Nanobody variants against the MRH domain of endoplasmic reticulum lectin 1

The target was an MRH domain of human endoplasmic reticulum lectin 1, and the binder was a 119-residue nanobody. All structures and binding effects described here were predicted by computation, not measured in a laboratory.

Target sequence: SYCFRGGVGWWKYEFCYGKHVHQYHEDKDSGKTSVVVGTWNQEEHIEWAKKNTARAYHLQDDGTQTVRMVSHFYGNGDICDITDKPRQVTVKLKCKESDSPHAVTVYMLEPHSCQYILGVESPVICKI

Starting nanobody: EVQLLESGGGEVQPGGSLRLSCAASGFTFSDSILSWYRQAPGKQREWVSVITYAGSTDYAESVKGRFTISRDNAKNTLYLQMSSLRAEDTAVYYCAKKDNTPRGLRYYWGQGTLVTVKP

Modelled complex:
């Protein structure tokens, strides 16, 4: 039920907690193009987590604010033309308190072809 | 034209510290998401750290707690403060800018600066 949207540039990103990560572009003339970057599967995430030690951390930002972060794995995205393997993404969820309770920052990195890191920072994440 | 120029690399002892700089031009620095990557000999380039235009930061697990990314928008300069350096940190370090294009994320790289951690 929690979905976050953002991104700067051609592709926009949609992250729905416990469901999916999509990238999309809306064109007035040709409609919406959508690519599945990752899909939630609890068993796959648990297997991923056993091999990766990413944990929630408390960070004191500016000496006044604690930032908690946890990483979740979303695999089985659309097949990547370059690798011939499904896209996948590690979603870094950042709880950061803000005067703007609906503030959302979303960024996407692609360190290796079709292997992504999606950063999502929002006060809303603090409630999950 | 996007230009990224890394500096500050060199030789250092284990446990030592080093500060890398990346001078940037040819784009709006303050609106950009910027990253550091590194490549050890014979290995694939790996992500090290990212800083957003809003100042939010993140790090690869292998460097968390030892490296600090920062930016100075007035000087169009990205920094990486490295401390508690280890032999496995030996690599060429690259400053990176990404563009979000129809064909996907396109990266612009600097020439790199070599960091060598010697026993």
């Amino acid at each position: 039920s929690y979905c976050f949207r953002g991104g700067v540039g051609w592709w926009k990103y949609e992250f729905c907690y416990g469901k999916h990560v999509h990238q999309y572009h809306e064109d007035k003339d040709s409609g919406k193009t959508s690519v599945v970057v990752g899909t939630w599967n609890q068993e796959e995430h648990i297997e991923w987590a056993k091999k990766n030690t990413a944990r929630a951390y408390h960070l004191q930002d500016d000496g006044t604010q604690t930032v908690r972060m946890v990483s979740h794995f979303y695999g089985n995205g659309d097949i990547c033309d370059i690798t011939d393997k499904p896209r996948q993404v590690t979603v870094k969820l950042k709880c950061k308190e803000s005067d703007s309770p609906h503030a959302v920052t979303v960024y996407m990195l692609e360190p290796h072809s079709c292997q992504y890191i999606l950063g999502v920072e929002s006060p809303v994440i603090c409630k999950i | 034209e996007v230009q990224l120029l890394e500096s500050g690399g060199g030789e250092v002892q284990p446990g030592g510290s080093l500060r890398l700089s990346c001078a940037a031009s040819g784009f709006t620095f303050s609106d950009s998401i910027l990253s550091w990557y590194r490549q050890a000999p014979g290995k694939q380039r790996e992500w090290v750290s990212v800083i957003t235009y809003a100042g939010s930061t993140d790090y690869a697990e292998s460097v968390k707690g030892r490296f600090t990314i920062s930016r100075d928008n007035a000087k169009n300069t990205l920094y990486l403060q490295m401390s508690s350096l280890r032999a496995e940190d030996t690599a060429v370090y690259y400053c990176a800018k990404k563009d979000n294009t129809p064909r996907g994320l396109r990266y612009y790289w600097g020439q790199g600066t070599l960091v060598t951690v010697k026993p």

Numbering is sequential along each chain and follows no antibody scheme. The target's site comprised a strand surface bearing K92, K94, Y107, M108 and L109, the loop from E110 to H112, and the segment from V8 to W11. The nanobody covered it with all three CDRs and part of its framework. Each round altered the best design so far, called the current lead.

1. The first round applied I33→L, N100→D and R106→P to the starting nanobody. I33 in CDR1 lay against target Y107. In CDR3, N100 hydrogen-bonded to the backbone of target V8, W10 and W11, while R106 had no steady partner. The variant ranked lower and was dropped. L33 kept its contact, P106 reached target E110, and D100 lost the bond to target V8 but gained one to Y13. A disturbed backbone network may have contributed, although no change was isolated.

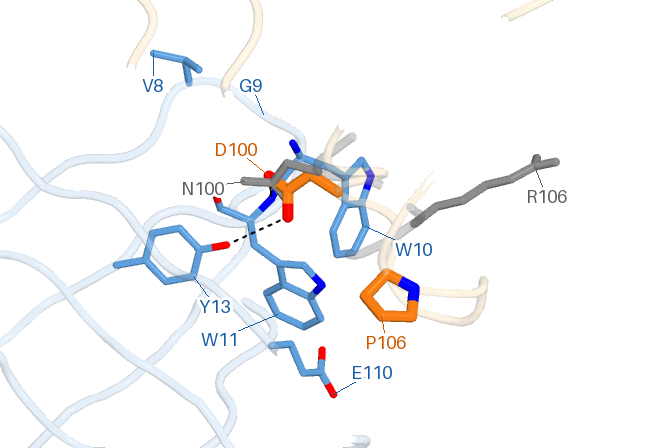
N100→D and R106→P near target V8 to W11, Y13 and E110, with old side chains gray, new ones orange and target residues blue. In every panel, a dashed line is a polar contact in that particular model; the text follows the consensus of the predictions, so the two can differ.

2. The next round combined D58→N in CDR2 with N100→M and P102→I in CDR3. D58 had formed a salt bridge with target K92, N100 had held the target backbone, and P102 had rested on target W10. The combination was expected to reduce affinity greatly. No reliable binding pose emerged, so the loss of polar anchors was only a plausible explanation.

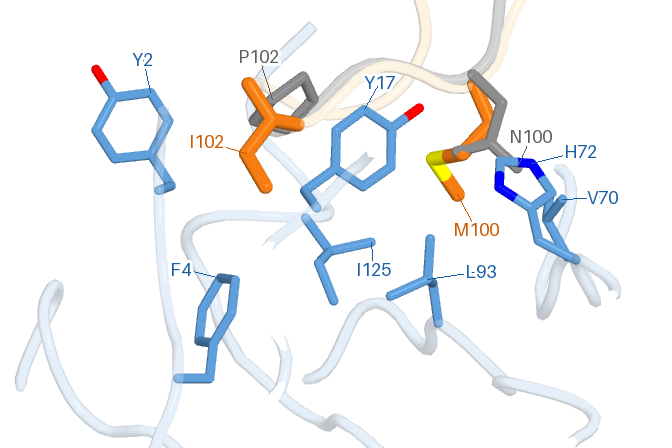
N100→M and P102→I, with the old binder overlaid on the new pose, near target residues including Y2, F4 and Y17.

3. N100→Y alone replaced the small amide nestled against target V8, G9 and W11. It was predicted to be severely damaging, and the binder could not be placed with confidence. A bulky ring probably could neither fit so close to the target backbone nor reproduce asparagine's hydrogen bonds.

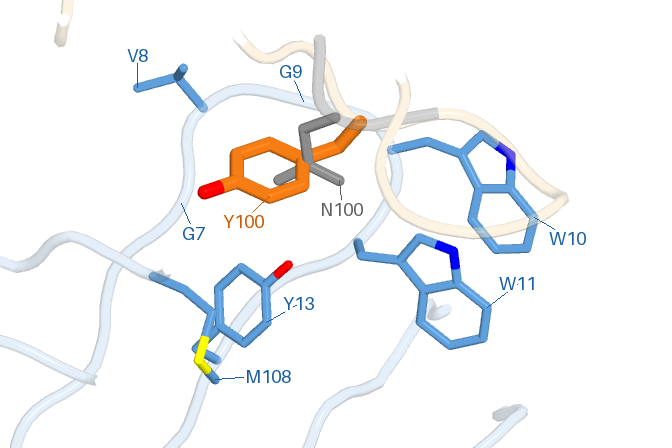
N100→Y beside target G7 to W11, Y13 and M108.

4. T57→W in CDR2 accompanied T101→G and P102→W in CDR3. The backbone of T57 had bonded to target K94, and those of T101 and P102 to target W11. This variant ranked far lower. W57 kept its bond and reached target Q60 to D62, and W102 lay on target W10, but both bonds to W11 disappeared, as did the bond from binder N100 to target V8. Adding glycine and removing proline may have loosened CDR3.

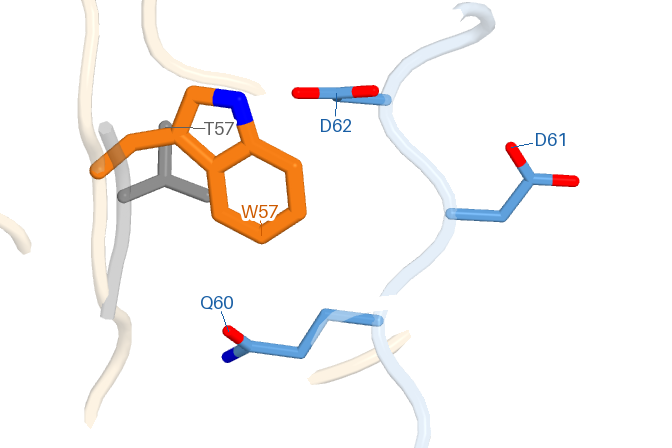
T57→W beside target Q60, D61 and D62.

5. N100→V, T101→M and P102→L altered three consecutive CDR3 residues, each hydrogen-bonded to target W11. The product was expected to be a much weaker binder, and the starting design remained the current lead. The pose was too uncertain to read, but hydrophobic side chains presumably suited this backbone-binding stretch poorly.

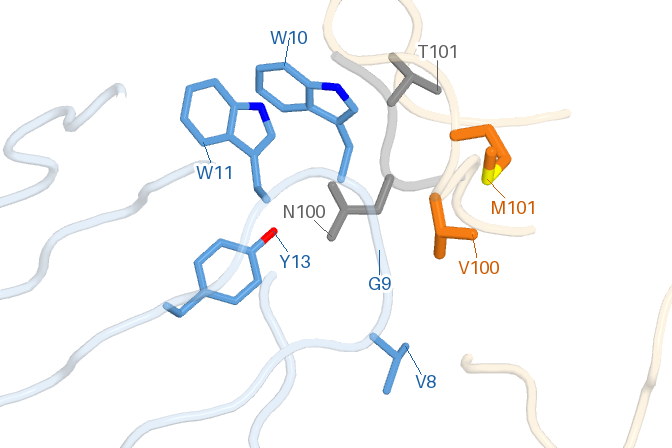
N100→V and T101→M near target V8 to W11 and Y13.

6. This round joined A54→Q, K98→R and N100→D. A54 in CDR2 had made no lasting contact, K98 in CDR3 had leaned on target L109, and N100 had bonded to target V8, W10 and W11. The set was expected to enhance affinity and became the current lead. Q54 grazed target V104 and T105, R98 bonded to the backbone of target M108, and D100 retained a bond to target W11. No single change could take the credit, although aspartate appeared acceptable at binder position 100 in this setting.

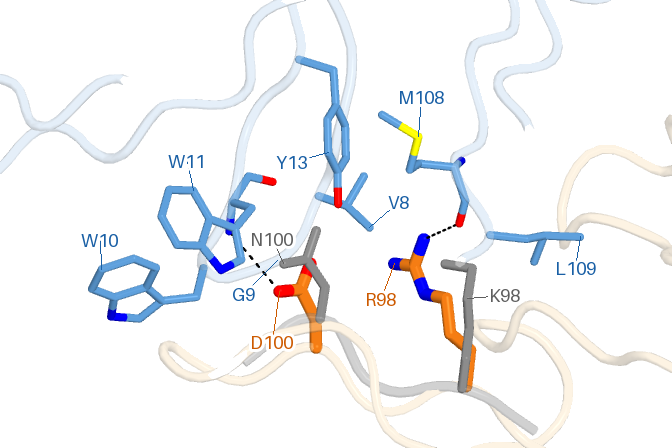
N100→D and K98→R near target V8 to W11, Y13, M108 and L109.

7. R98→F replaced the arginine bonded to the backbone of target M108. A large reduction in affinity was predicted, and the change was discarded. F98 only brushed target M108 and L109, and binder L105 lost its packing against target E110. The rigid ring may have been hard to accommodate at the base of CDR3.

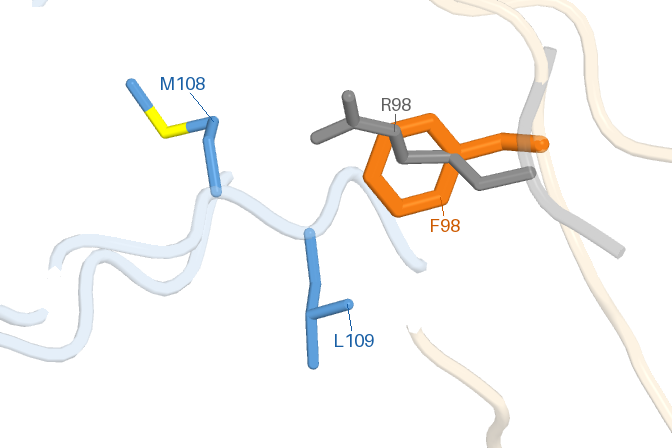
R98→F beside target M108 and L109.

8. Q54→L, D99→E and L105→P came together. Q54 had skimmed target V104 and T105, D99 had no steady partner, and L105 in CDR3 had covered target M108 to E110, with a backbone bond to E110. The variant ranked far below the current lead. L54 settled on target T105 and E99 stayed free, but P105 scarcely reached target E110, and binder D100 lost its bond to target W11. Proline, lacking both leucine's reach and a backbone NH, was a likely but unproven cause.

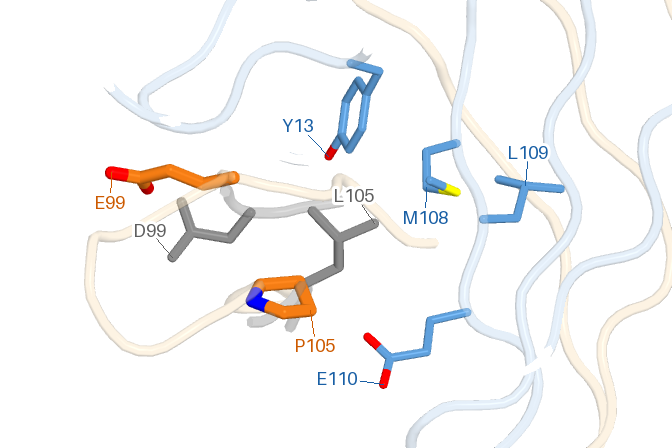
L105→P and D99→E with target Y13, M108, L109 and E110.

9. R98→V again replaced the arginine that bonded to target M108. It was predicted to be slightly advantageous and was carried forward. V98 made only glancing contact with target L109, while binder D100 gained a bond to target Y13. The arginine's bond thus seemed dispensable, and a compact side chain may have let CDR3 settle better.

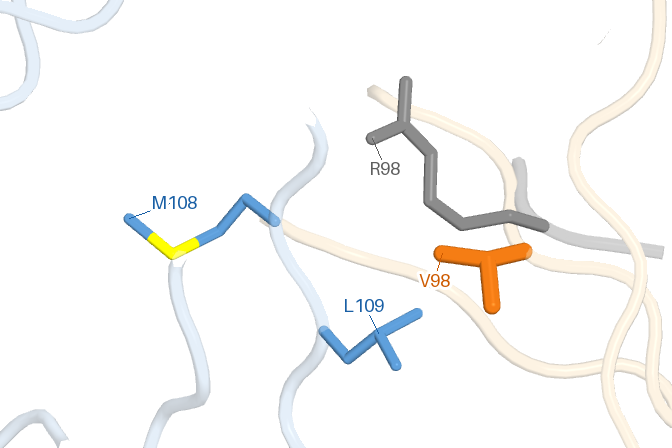
R98→V beside target M108 and L109.

10. V50→M, D100→M and T101→V followed. V50 in CDR2 had sat against target Y107 and L109, D100 had bonded to target W11 and Y13, and the T101 backbone to W11. The trio was predicted to be highly damaging and yielded no dependable pose. Losing the small polar residue at position 100 was a likely factor, as in round 3, though the other changes could have contributed.

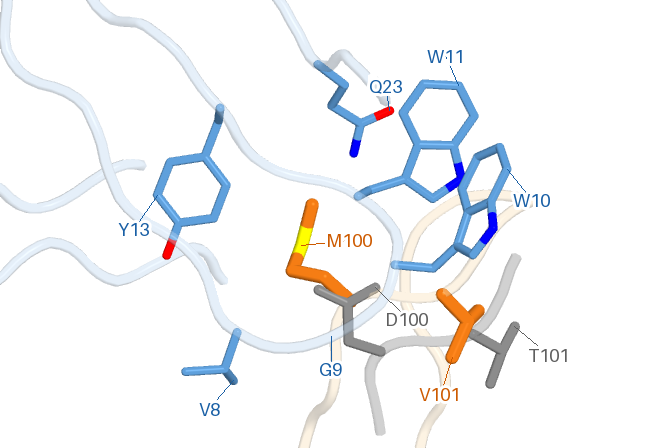
D100→M and T101→V near target V8 to W11, Y13 and Q23.

11. The next changes were I33→L, Y53→S and D100→N. In the current lead, I33 lightly touched target Y107, Y53 in CDR2 lay on target V8, and D100 bonded to target W11 and Y13. The variant was expected to be a stronger binder and took over as the current lead. L33 rested more fully on target Y107, as did V98 on target L109, while S53 made no steady contact. N100 recovered the bonds to target V8 and W10 but gave up the one to Y13. Unlike aspartate, asparagine can donate side-chain hydrogen bonds to backbone carbonyls, which plausibly explained part of the joint gain.

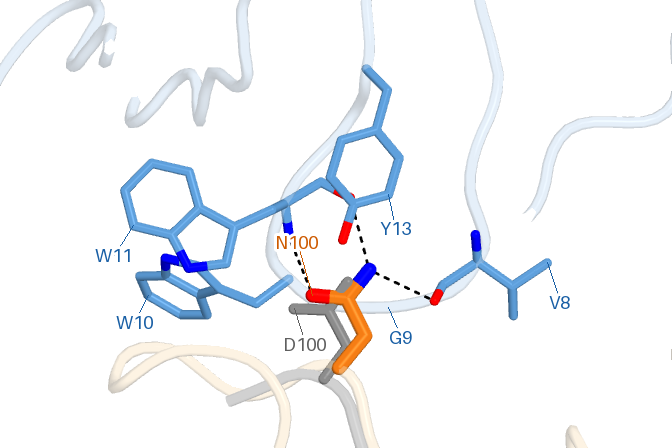
D100→N beside target V8 to W11 and Y13.

12. V98→F, N100→I and P102→M all fell in CDR3. V98 had touched target L109, N100 the target segment from V8 to W11, and P102 target W10 and W11. The design ranked far lower and was set aside. No trustworthy pose was available, but the result agreed with the earlier predicted costs of phenylalanine at 98 and of losing a small polar residue at 100.

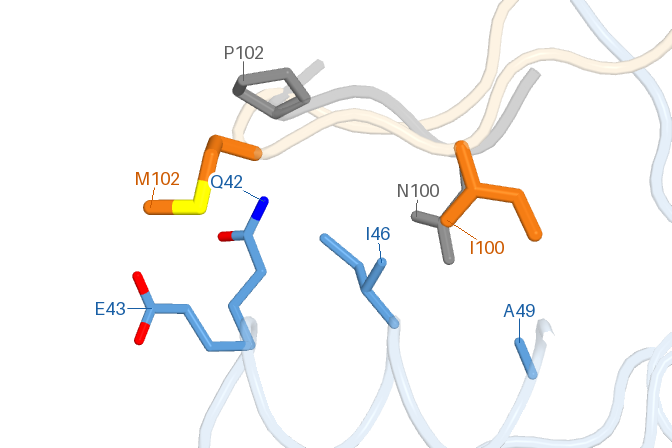
N100→I and P102→M, with the old binder overlaid on the new pose, near target Q42, E43, I46 and A49.

13. D99→E lengthened a CDR3 side chain that had no stable target contact. The change was predicted to be tolerated, ranking about level with the current lead, and was not kept. E99 also found no partner, which probably explained the indifference, although binder L105 lost its packing on target E110 and binder K64 approached target R68.

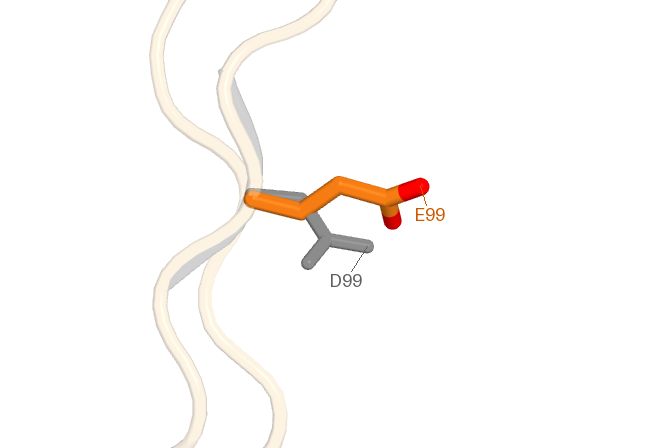
D99→E, with no target residue close enough to be drawn.

14. G55→L added a side chain at a CDR2 position that made no lasting target contact. Expected affinity was essentially unchanged, and the current lead stood. L55 did not engage the target either. Binder D58 lost its salt bridge to target K92 while binder E61 gained one to target R55, shifts that may have offset each other.

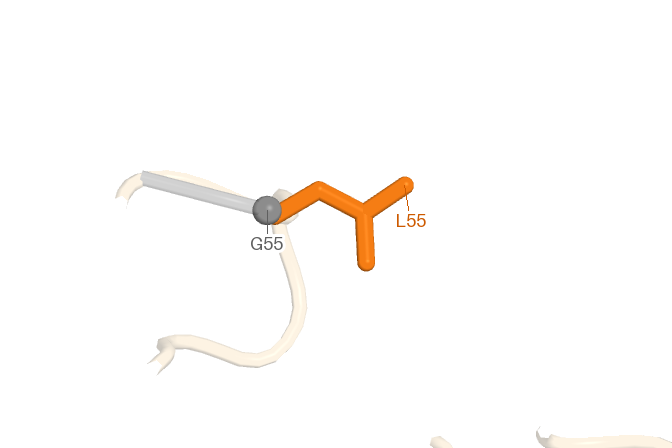
G55→L, with no target residue near enough to be shown.

The best design came from round 11 and ranked far higher than the start, with a confidently predicted interface. Its net changes were I33→L, Y53→S, A54→Q and K98→V.

Final nanobody: EVQLLESGGGEVQPGGSLRLSCAASGFTFSDSLLSWYRQAPGKQREWVSVITSQGSTDYAESVKGRFTISRDNAKNTLYLQMSSLRAEDTAVYYCAKVDNTPRGLRYYWGQGTLVTVKP

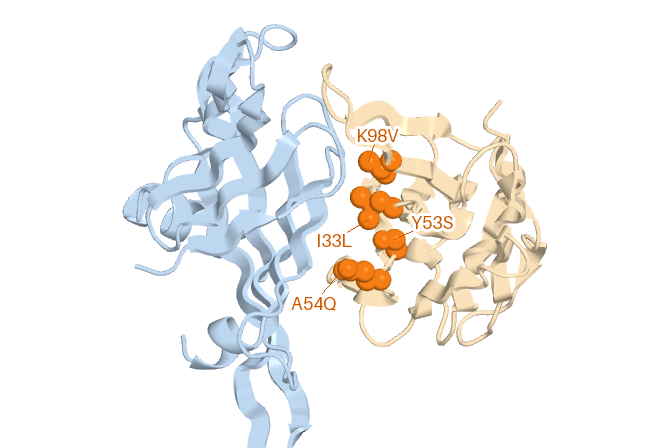
The final complex, with the target pale blue, the binder pale orange and side chains that differ from the start as orange spheres.

Against this target, the predictions favored a CDR3 that hydrogen-bonded to the backbone of target V8 to W11. That called for a small polar residue at binder position 100, with asparagine in the best design and aspartate workable. Every lead also kept T101 and P102 beside it, and L105 across target M108 to E110. At binder position 98, valine was slightly preferred to arginine, while positions 55 and 99 each tolerated the one substitution tried.

In the final model, binder L33, W47, V50 and T52 covered the hydrophobic patch around target Y107 and L109, while binder D58 paired with target K92 and binder S56 with target E121, though none of these was tested alone. The predictions argued most directly against aromatic rings at binder positions 98 and 100. Combined changes also cautioned against aliphatic residues or methionine at 100, replacement of the T101–P102 pair, and proline at 105.